Mutating a minibinder against an RCK N-terminal domain-containing protein

The starting design is a 64-residue minibinder, two helices joined by a loop, set against an RCK N-terminal domain-containing protein from Candidatus Peregrinibacteria. Nothing here is measured: structures and outcomes alike are computed.

Target sequence: MLLLLIGSGTVGRDAIIERFLNSHPDWRFVSVDDQEEVFLELPEEEQDDPEKGIVAVDTREFFVTTILQCTQKLQEQNLHIIAACDDLPEHLFTLMRSTLGNNLLIIHIGGVHSVEKGKEELYDHFIDTKTTSVKDAQIQLSKLIQTP

Starting design: MDEKIKRLLEAIREILMREFDKELEKWREGRQPLSKKRDIGEILEEIMRENLPEILEAVEEIFG

Co-folded model of the target and the binder:
Amino acid sequence: MLLLLIGSGTVGRDAIIERFLNSHPDWRFVSVDDQEEVFLELPEEEQDDPEKGIVAVDTREFFVTTILQCTQKLQEQNLHIIAACDDLPEHLFTLMRSTLGNNLLIIHIGGVHSVEKGKEELYDHFIDTKTTSVKDAQIQLSKLIQTP
Amino acid sequence: MDEKIKRLLEAIREILMREFDKELEKWREGRQPLSKKRDIGEILEEIMRENLPEILEAVEEIFG
């Protein structure tokens, strides 16, 4: 299963995730934001031109699709992923849902007003960190992952 | 160029998934409480670093 937390919330979100991981030893963490761009070094014979020595690759979709495959492999071992990102392009919501189906939960973390109008349907659940404690937020997540 | 990049990313993903399977086998064999700091991104980055020669061979083959 993949539990994806989306929203700006470095202090509140991180604390919720840490508490969740402490309560669920069968879960692993990944930060989606840390893998947005990768530079690949070309072979030495390709380096006649300095620009040929390094290829810049926009890797967000690649990293997301790799995490989806990791999620499927981990499920075979009864292991799961909790992930975090500040935001995500709408086409990647569609990609993730088509790949994982019911094994995906997308949670908005933050103030309810921070959700862009017309995009509320992208999320399965909302946690307003202005009115929900870290403990109560973690409890909500723990209840959500127990749904068949 | 878009086609060559797609081939490269697919080759890299095959390497990542092959090595990720090996990491899962190690966990299953040596079962330990998992570190709260052990994240999947760090595992993937280490796999990339450790398999850089094979990745560079794929770059040479595709962009040759």

Residues belong to the binder unless labelled as the target's. The first helix lies along a target helix, with Leu9, Ile12, Arg13 and Leu16 around target Phe62, and Met17 and Phe20 against target Cys70 and Lys73. Asp21 forms a salt bridge with that lysine. In the second helix, Ile40 makes a backbone hydrogen bond to target Phe29, on a strand. The starting design is the current lead until a mutant outranks it.

1. Leu16Met/Met17Phe/Leu44Tyr. Leu16 touches target Phe62, Met17 touches target Gln69, Cys70 and Lys73, and Leu44 touches target Phe63, Thr66 and Cys70. Against the current lead, these mutations sharply lower predicted affinity and are dropped. No reliable binding mode emerges. Two new aromatic rings may crowd target Cys70, though no mutation is tested alone.

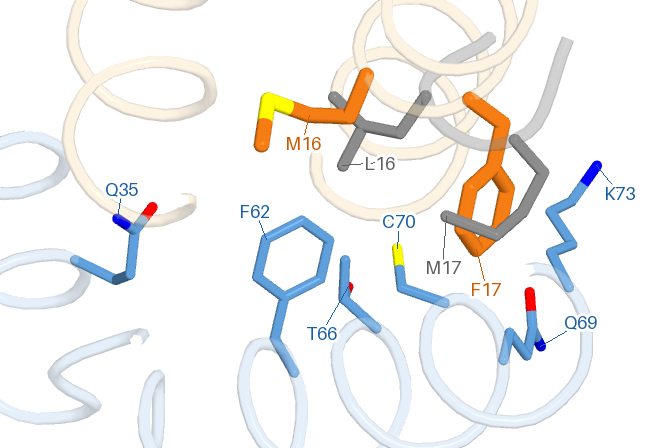
Met17Phe and Leu16Met near target Phe62, Gln69, Cys70 and Lys73, with old side chains gray, new ones orange and target residues blue. Here and below, any dashes link polar atoms that lie close in one sampled model; the text follows the consensus of the predictions, so the two can differ.

2. Arg13Asp/Arg28Leu/Lys36Arg. Arg13 rests on target Phe62 and Gln69 and hydrogen-bonds to target Thr65, Arg28 hydrogen-bonds to target Gln77, and Lys36 has no stable partner. The mutant neither helps nor hurts modelled binding and is not kept. Asp13 still touches target Phe62 and hydrogen-bonds to target Gln69, Leu28 leans on target Gln77, and Arg36 stays free. The replacement contacts may compensate for those lost.

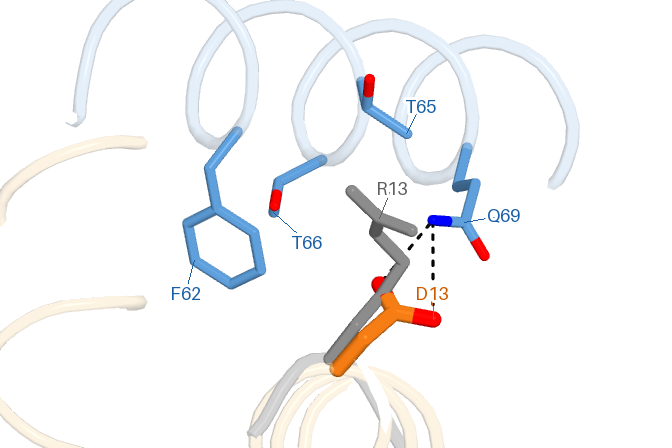
Arg13Asp beside target Phe62, Thr65 and Gln69.

3. Ile12Leu/Phe20Ile/Lys36Met. Ile12 meets target Phe62, Phe20 covers target Cys70, Lys73 and Leu74, and Lys36 is unengaged. Following these mutations, the target is expected to be bound far worse than by the current lead, which stays. The complex has no dependable arrangement. A branched isoleucine may cover this patch less well than a flat ring, but Ile12Leu or Lys36Met could also contribute.

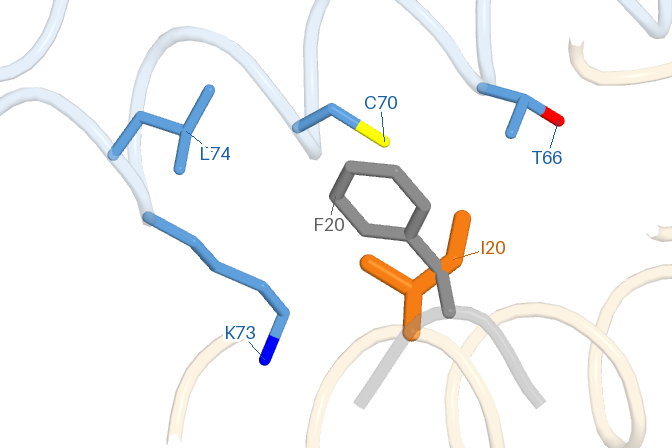
Phe20Ile with target Cys70, Lys73 and Leu74.

4. Met17Leu/Arg38Lys. Met17 spans target Gln69, Cys70 and Lys73, while Arg38, in the loop, only grazes target Arg28. The prediction marks this mutant as a worse binder, and it is set aside. The binder shifts, Leu17 loses target Cys70, and Lys38 finds no lasting contact. Leucine may lack the reach of methionine's slender, flexible chain.

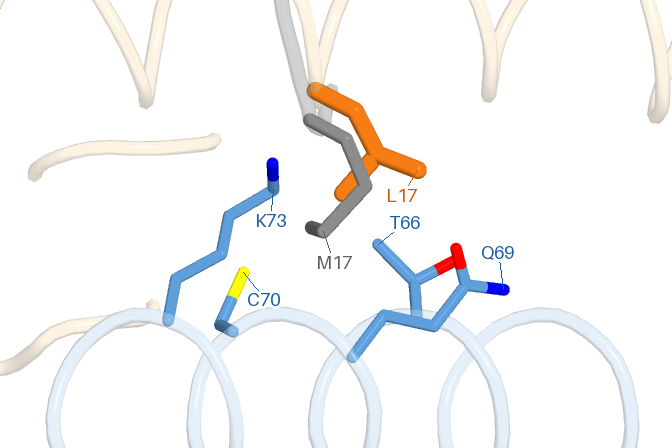
Met17Leu near target Gln69, Cys70 and Lys73.

5. Trp27Tyr/Ser35Met. Trp27 brushes target Arg28 and Leu79, and Ser35 has no regular contact. With the current lead as baseline, the pair raises predicted affinity and is carried forward. Tyr27 settles on target Leu79, and Met35 makes a backbone hydrogen bond to target Arg28. The binder repositions, and Arg38 gains a hydrogen bond to target Asn22, while some helix packing is lost. The smaller ring may let the loop seat more closely, although the two mutations cannot be separated.

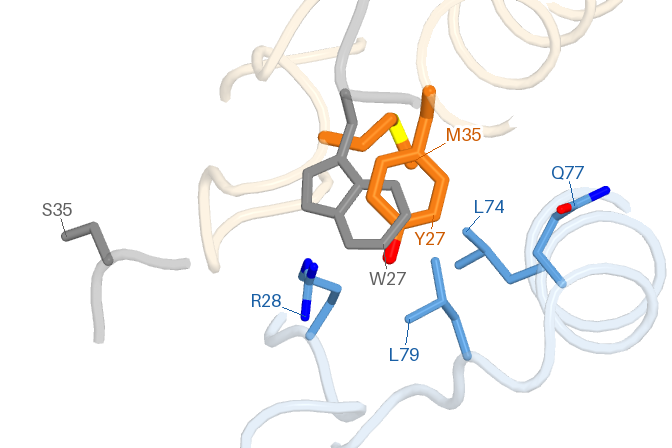
Trp27Tyr and Ser35Met near target Arg28 and Leu79.

6. Leu9Gln/Asp39Asn/Glu45Gln. Leu9 lies on target Phe62, Asp39 skims target Phe29 and Val30, and Glu45 touches target Val38. The mutant helps modelled binding and becomes the current lead. Gln9 keeps its predecessor's contact, Asn39 still only skims, and Gln45 grazes target Glu36. Elsewhere, Leu44 regains target Cys70 and Phe63 reaches target Leu42. Removing two negative charges may suit this acidic target, but the contacts single out no cause.

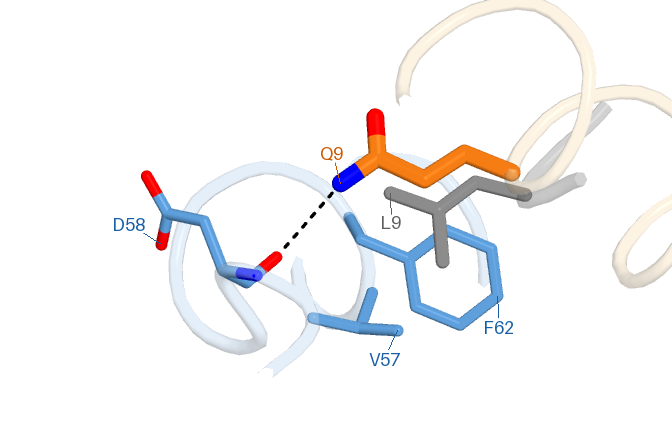
Leu9Gln beside target Val57, Asp58 and Phe62.

7. Ile5Ala/Phe20Tyr. Ile5 sits on target Val55, and Phe20 on target Cys70, Lys73 and Leu74. After these mutations, the target is expected to be bound far worse than by the current lead, so neither is kept. The binder finds no convincing placement. Tyrosine may push a hydroxyl into a largely nonpolar patch, and alanine removes most of a hydrophobic side chain; either could be responsible.

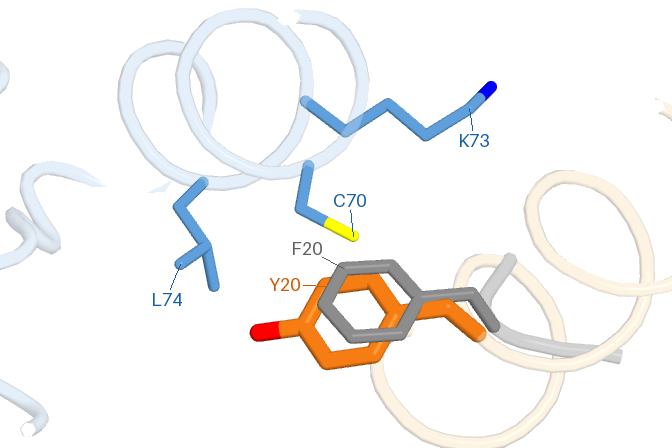
Phe20Tyr laid onto the earlier design's pose, with target Cys70, Lys73 and Leu74.

8. Met17Leu/Arg38Lys/Pro53Asp. Met17 has its usual partners, and Pro53 has none. Arg38 now forms a salt bridge with target Glu18, lies on target Leu21, hydrogen-bonds to target Asn22 and pairs its backbone with target Phe29. The computed verdict is a worse binder, and the current lead stands. Leu17 loses target Cys70. Lys38 retains the backbone pairing but trades its other partners for the backbone of target Pro25, close to positively charged target Arg28. Lysine apparently cannot reproduce the network of arginine's broad guanidinium group.

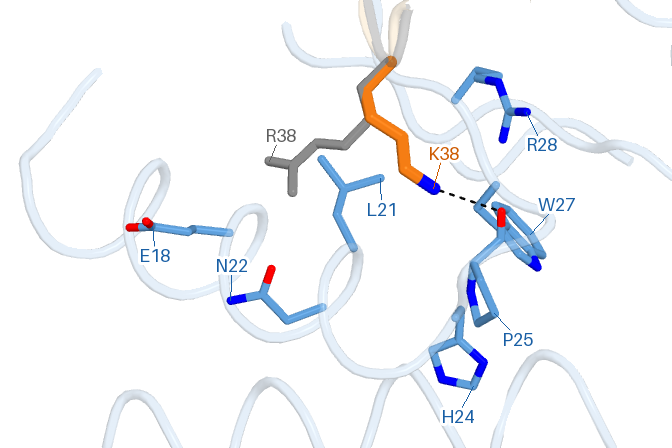
Arg38Lys among target Glu18, Leu21, Asn22, Pro25 and Arg28.

9. Met17Leu/Glu29Arg/Arg38Lys. Met17 and Arg38 start with the same partners as in mutant 8, and Glu29 has no steady one. Relative to the current lead, the combination lowers predicted affinity and is discarded. Arg29 is unengaged, while Leu17 and Lys38 lose the same contacts as before. The repetition points toward the shared pair of mutations.

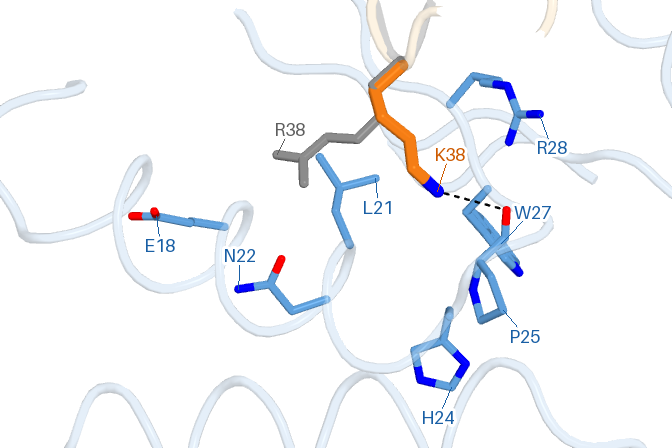
Arg38Lys with target Glu18, Asn22, Pro25 and Arg28.

10. Arg38Lys/Glu57Arg. Arg38 engages target Glu18, Leu21, Asn22 and Phe29, and Glu57 makes no lasting contact. This mutant hurts modelled binding and is not adopted. Lys38 again gives up the salt bridge and lies near target Arg28, while Arg57 stays free. With Met17 intact, this is the clearest hint that arginine matters at position 38, though an indirect effect of Glu57Arg remains possible.

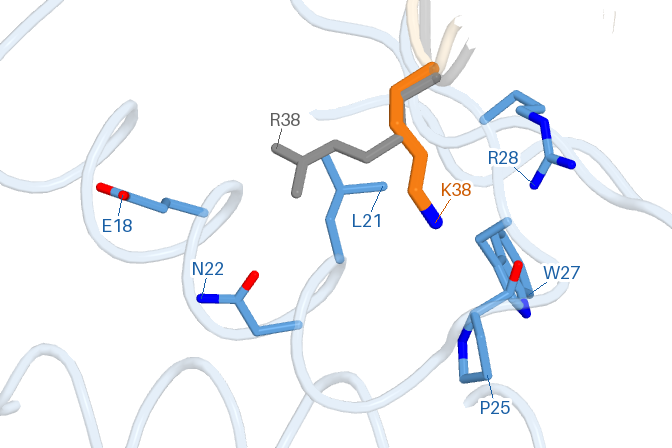
Arg38Lys near target Glu18, Leu21, Asn22 and Arg28.

11. Met17Leu/Arg38Lys/Ala58Ile. Met17 reaches target Cys70, Arg38 holds its network around target Glu18, and Ala58 has no target partner. With these mutations, the target is expected to be bound far worse than by the current lead, which is retained. The binder moves, Leu17 misses target Cys70, and Lys38 keeps only its backbone bond. Ile58 makes no steady contact, but its bulk may disturb the helices, since Phe63 loses target Pro43.

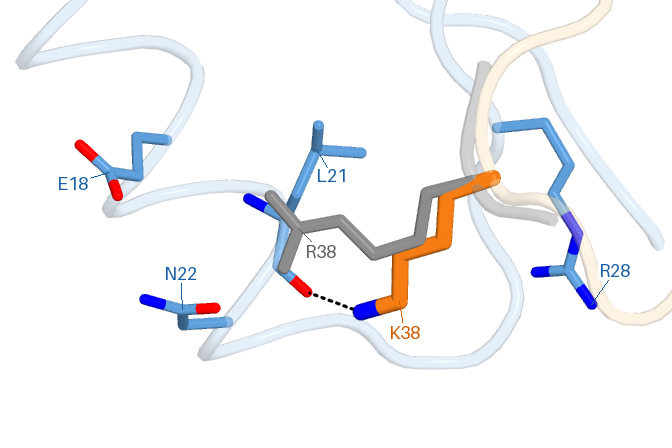
Arg38Lys alongside target Glu18, Leu21, Asn22 and Arg28.

12. Lys6Arg/Met17Leu/Ala58Ile. Of the original residues, only Met17 steadily touches the target, at Gln69, Cys70 and Lys73. The prediction is a worse binder, and the mutations are left behind. Arg6 and Ile58 are unengaged, and both Leu17 and Leu44 lose target Cys70. Arg38 is intact here, which may explain the milder decline than in mutant 11 and suggests that Met17Leu carries its own cost.

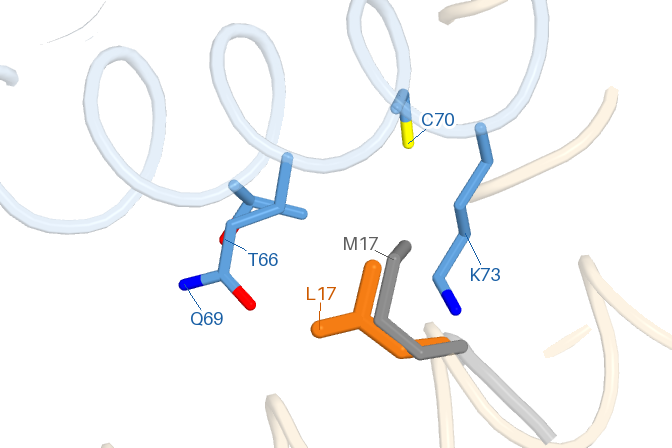
Met17Leu facing target Gln69, Cys70 and Lys73.

13. Leu24Ala/Lys37Leu. Leu24 rests against target Lys73, and Lys37 makes a backbone hydrogen bond to target Arg28. Compared with the current lead, the pair lowers predicted affinity and is rejected. Leu37 preserves the backbone bond, but Ala24 merely grazes target Gln77, and Asp21 loses its salt bridge. Leu24 may help hold the long side chain of target Lys73 in place for that pairing.

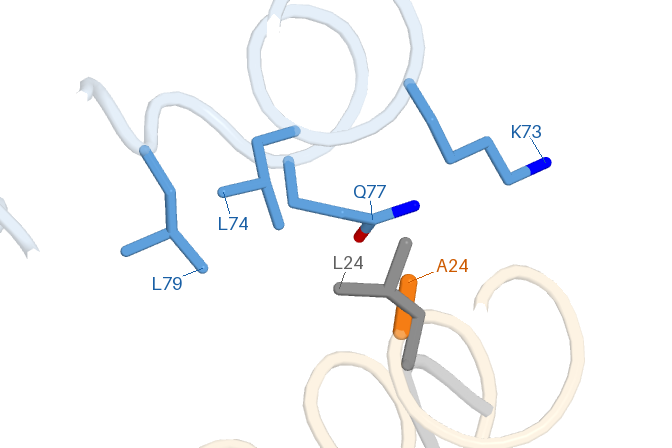
Leu24Ala near target Lys73 and Gln77.

14. Met35Leu/Lys36Leu/Ile40Lys. Met35 has its backbone bond to target Arg28, and Lys36 is free. Ile40 nestles against target Arg28 and Ile81 while bonding to the backbone of target Phe29. The mutant severely hurts modelled binding and is dropped. No trustworthy complex forms. The likeliest cause is a positive charge placed between a hydrophobic residue and an arginine, though the loop mutations may add to it.

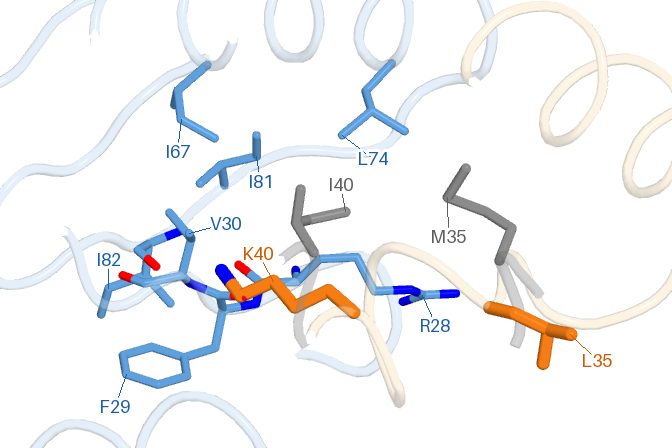
Ile40Lys and Met35Leu laid onto the earlier design's pose, near target Arg28, Phe29 and Ile81.

15. Tyr27Arg/Met35Ser/Asn39Asp. Tyr27 lies on target Leu79, Met35 bonds to target Arg28, and Asn39 lightly touches target Phe29 and Val30. Following these mutations, the target is expected to be bound worse than by the current lead, which remains. Asp39 gains a hydrogen bond to the backbone of target Ser31, and Arg27 gains one to target Gln77. However, Arg27 approaches the like charge of target Arg28, Ser35 loses the backbone bond, and Arg38 loses its salt bridge. These costs seem to outweigh the new bonds.

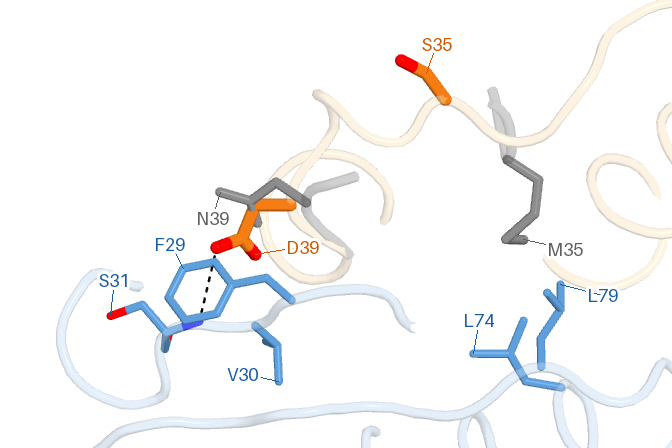
Asn39Asp and Met35Ser with target Phe29, Val30, Ser31 and Leu79.

16. Met17Ser/Val59Tyr. Met17 lies across target Gln69, Cys70 and Lys73, and Val59 meets target Leu40 and Pro43. This mutant is computed to be a worse binder and is not kept. Ser17 offers only a hydrogen bond to target Lys73. Tyr59 swaps target Pro43 for Val55, and Phe63 loses target Leu42 and Pro43. Lost nonpolar packing at either site could account for the decline.

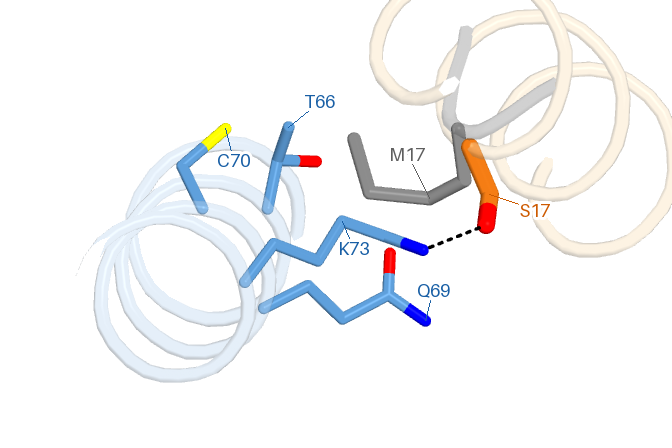
Met17Ser beside target Gln69, Cys70 and Lys73.

17. Ile40Asp/Leu44Arg/Val59Ile. Ile40 contacts target Arg28, Phe29 and Ile81, Leu44 contacts target Cys70, and Val59 contacts target Leu40 and Pro43. Against the current lead, these mutations greatly lower predicted affinity and are discarded. No credible binding mode remains. Both charge signs at position 40 now accompany this result, suggesting a need for a hydrophobic side chain, although burying Arg44 could be just as damaging.

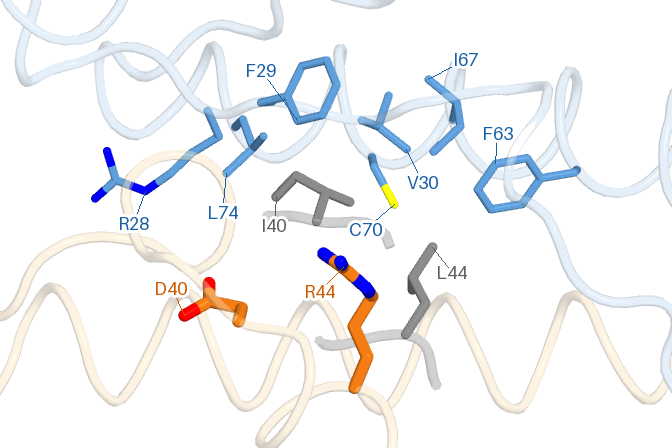
Leu44Arg and Ile40Asp laid onto the earlier design's pose, near target Arg28, Val30, Phe63 and Cys70.

The best design overall is mutant 6, carrying Leu9Gln/Trp27Tyr/Ser35Met/Asp39Asn/Glu45Gln. It is predicted to bind far better than the start, with a confidently modelled interface.

Final design: MDEKIKRLQEAIREILMREFDKELEKYREGRQPLMKKRNIGEILQEIMRENLPEILEAVEEIFG

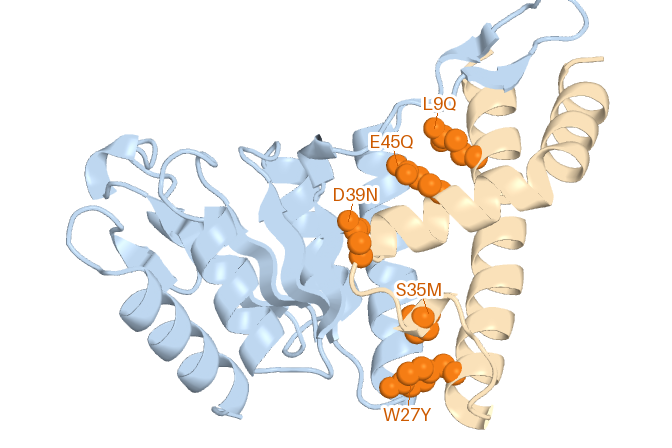
The whole final complex, with the target pale blue, the binder pale orange and side chains that differ from the start as orange spheres.

The predictions favor nonpolar coverage of the target helix: Ile12 and Leu16 at target Phe62, and long, flexible Met17, aromatic Phe20 and aliphatic Leu44 around target Cys70. Leu24 and acidic Asp21 together engage target Lys73. Positions 9 and 13 appear to accept polar side chains. Hydrophobic Ile5, Leu8, Ile55, Val59 and Phe63 cover the patch formed by target Leu40, Leu42, Pro43 and Val55.

Around the target strand, the predictions favor Tyr27 on target Leu79, backbone bonds from Met35 and Lys37 to target Arg28, hydrophobic Ile40, and an arginine at position 38 that reaches target Glu18 and Asn22. Neutral amides at 39 and 45 belong to the preferred combination. Because mutations come in groups, these individual preferences are inferences. The predictions argue against charges at 40 or 44, lysine at 38, replacing Met17 or Phe20, shortening Leu24, and new positive charge beside target Arg28.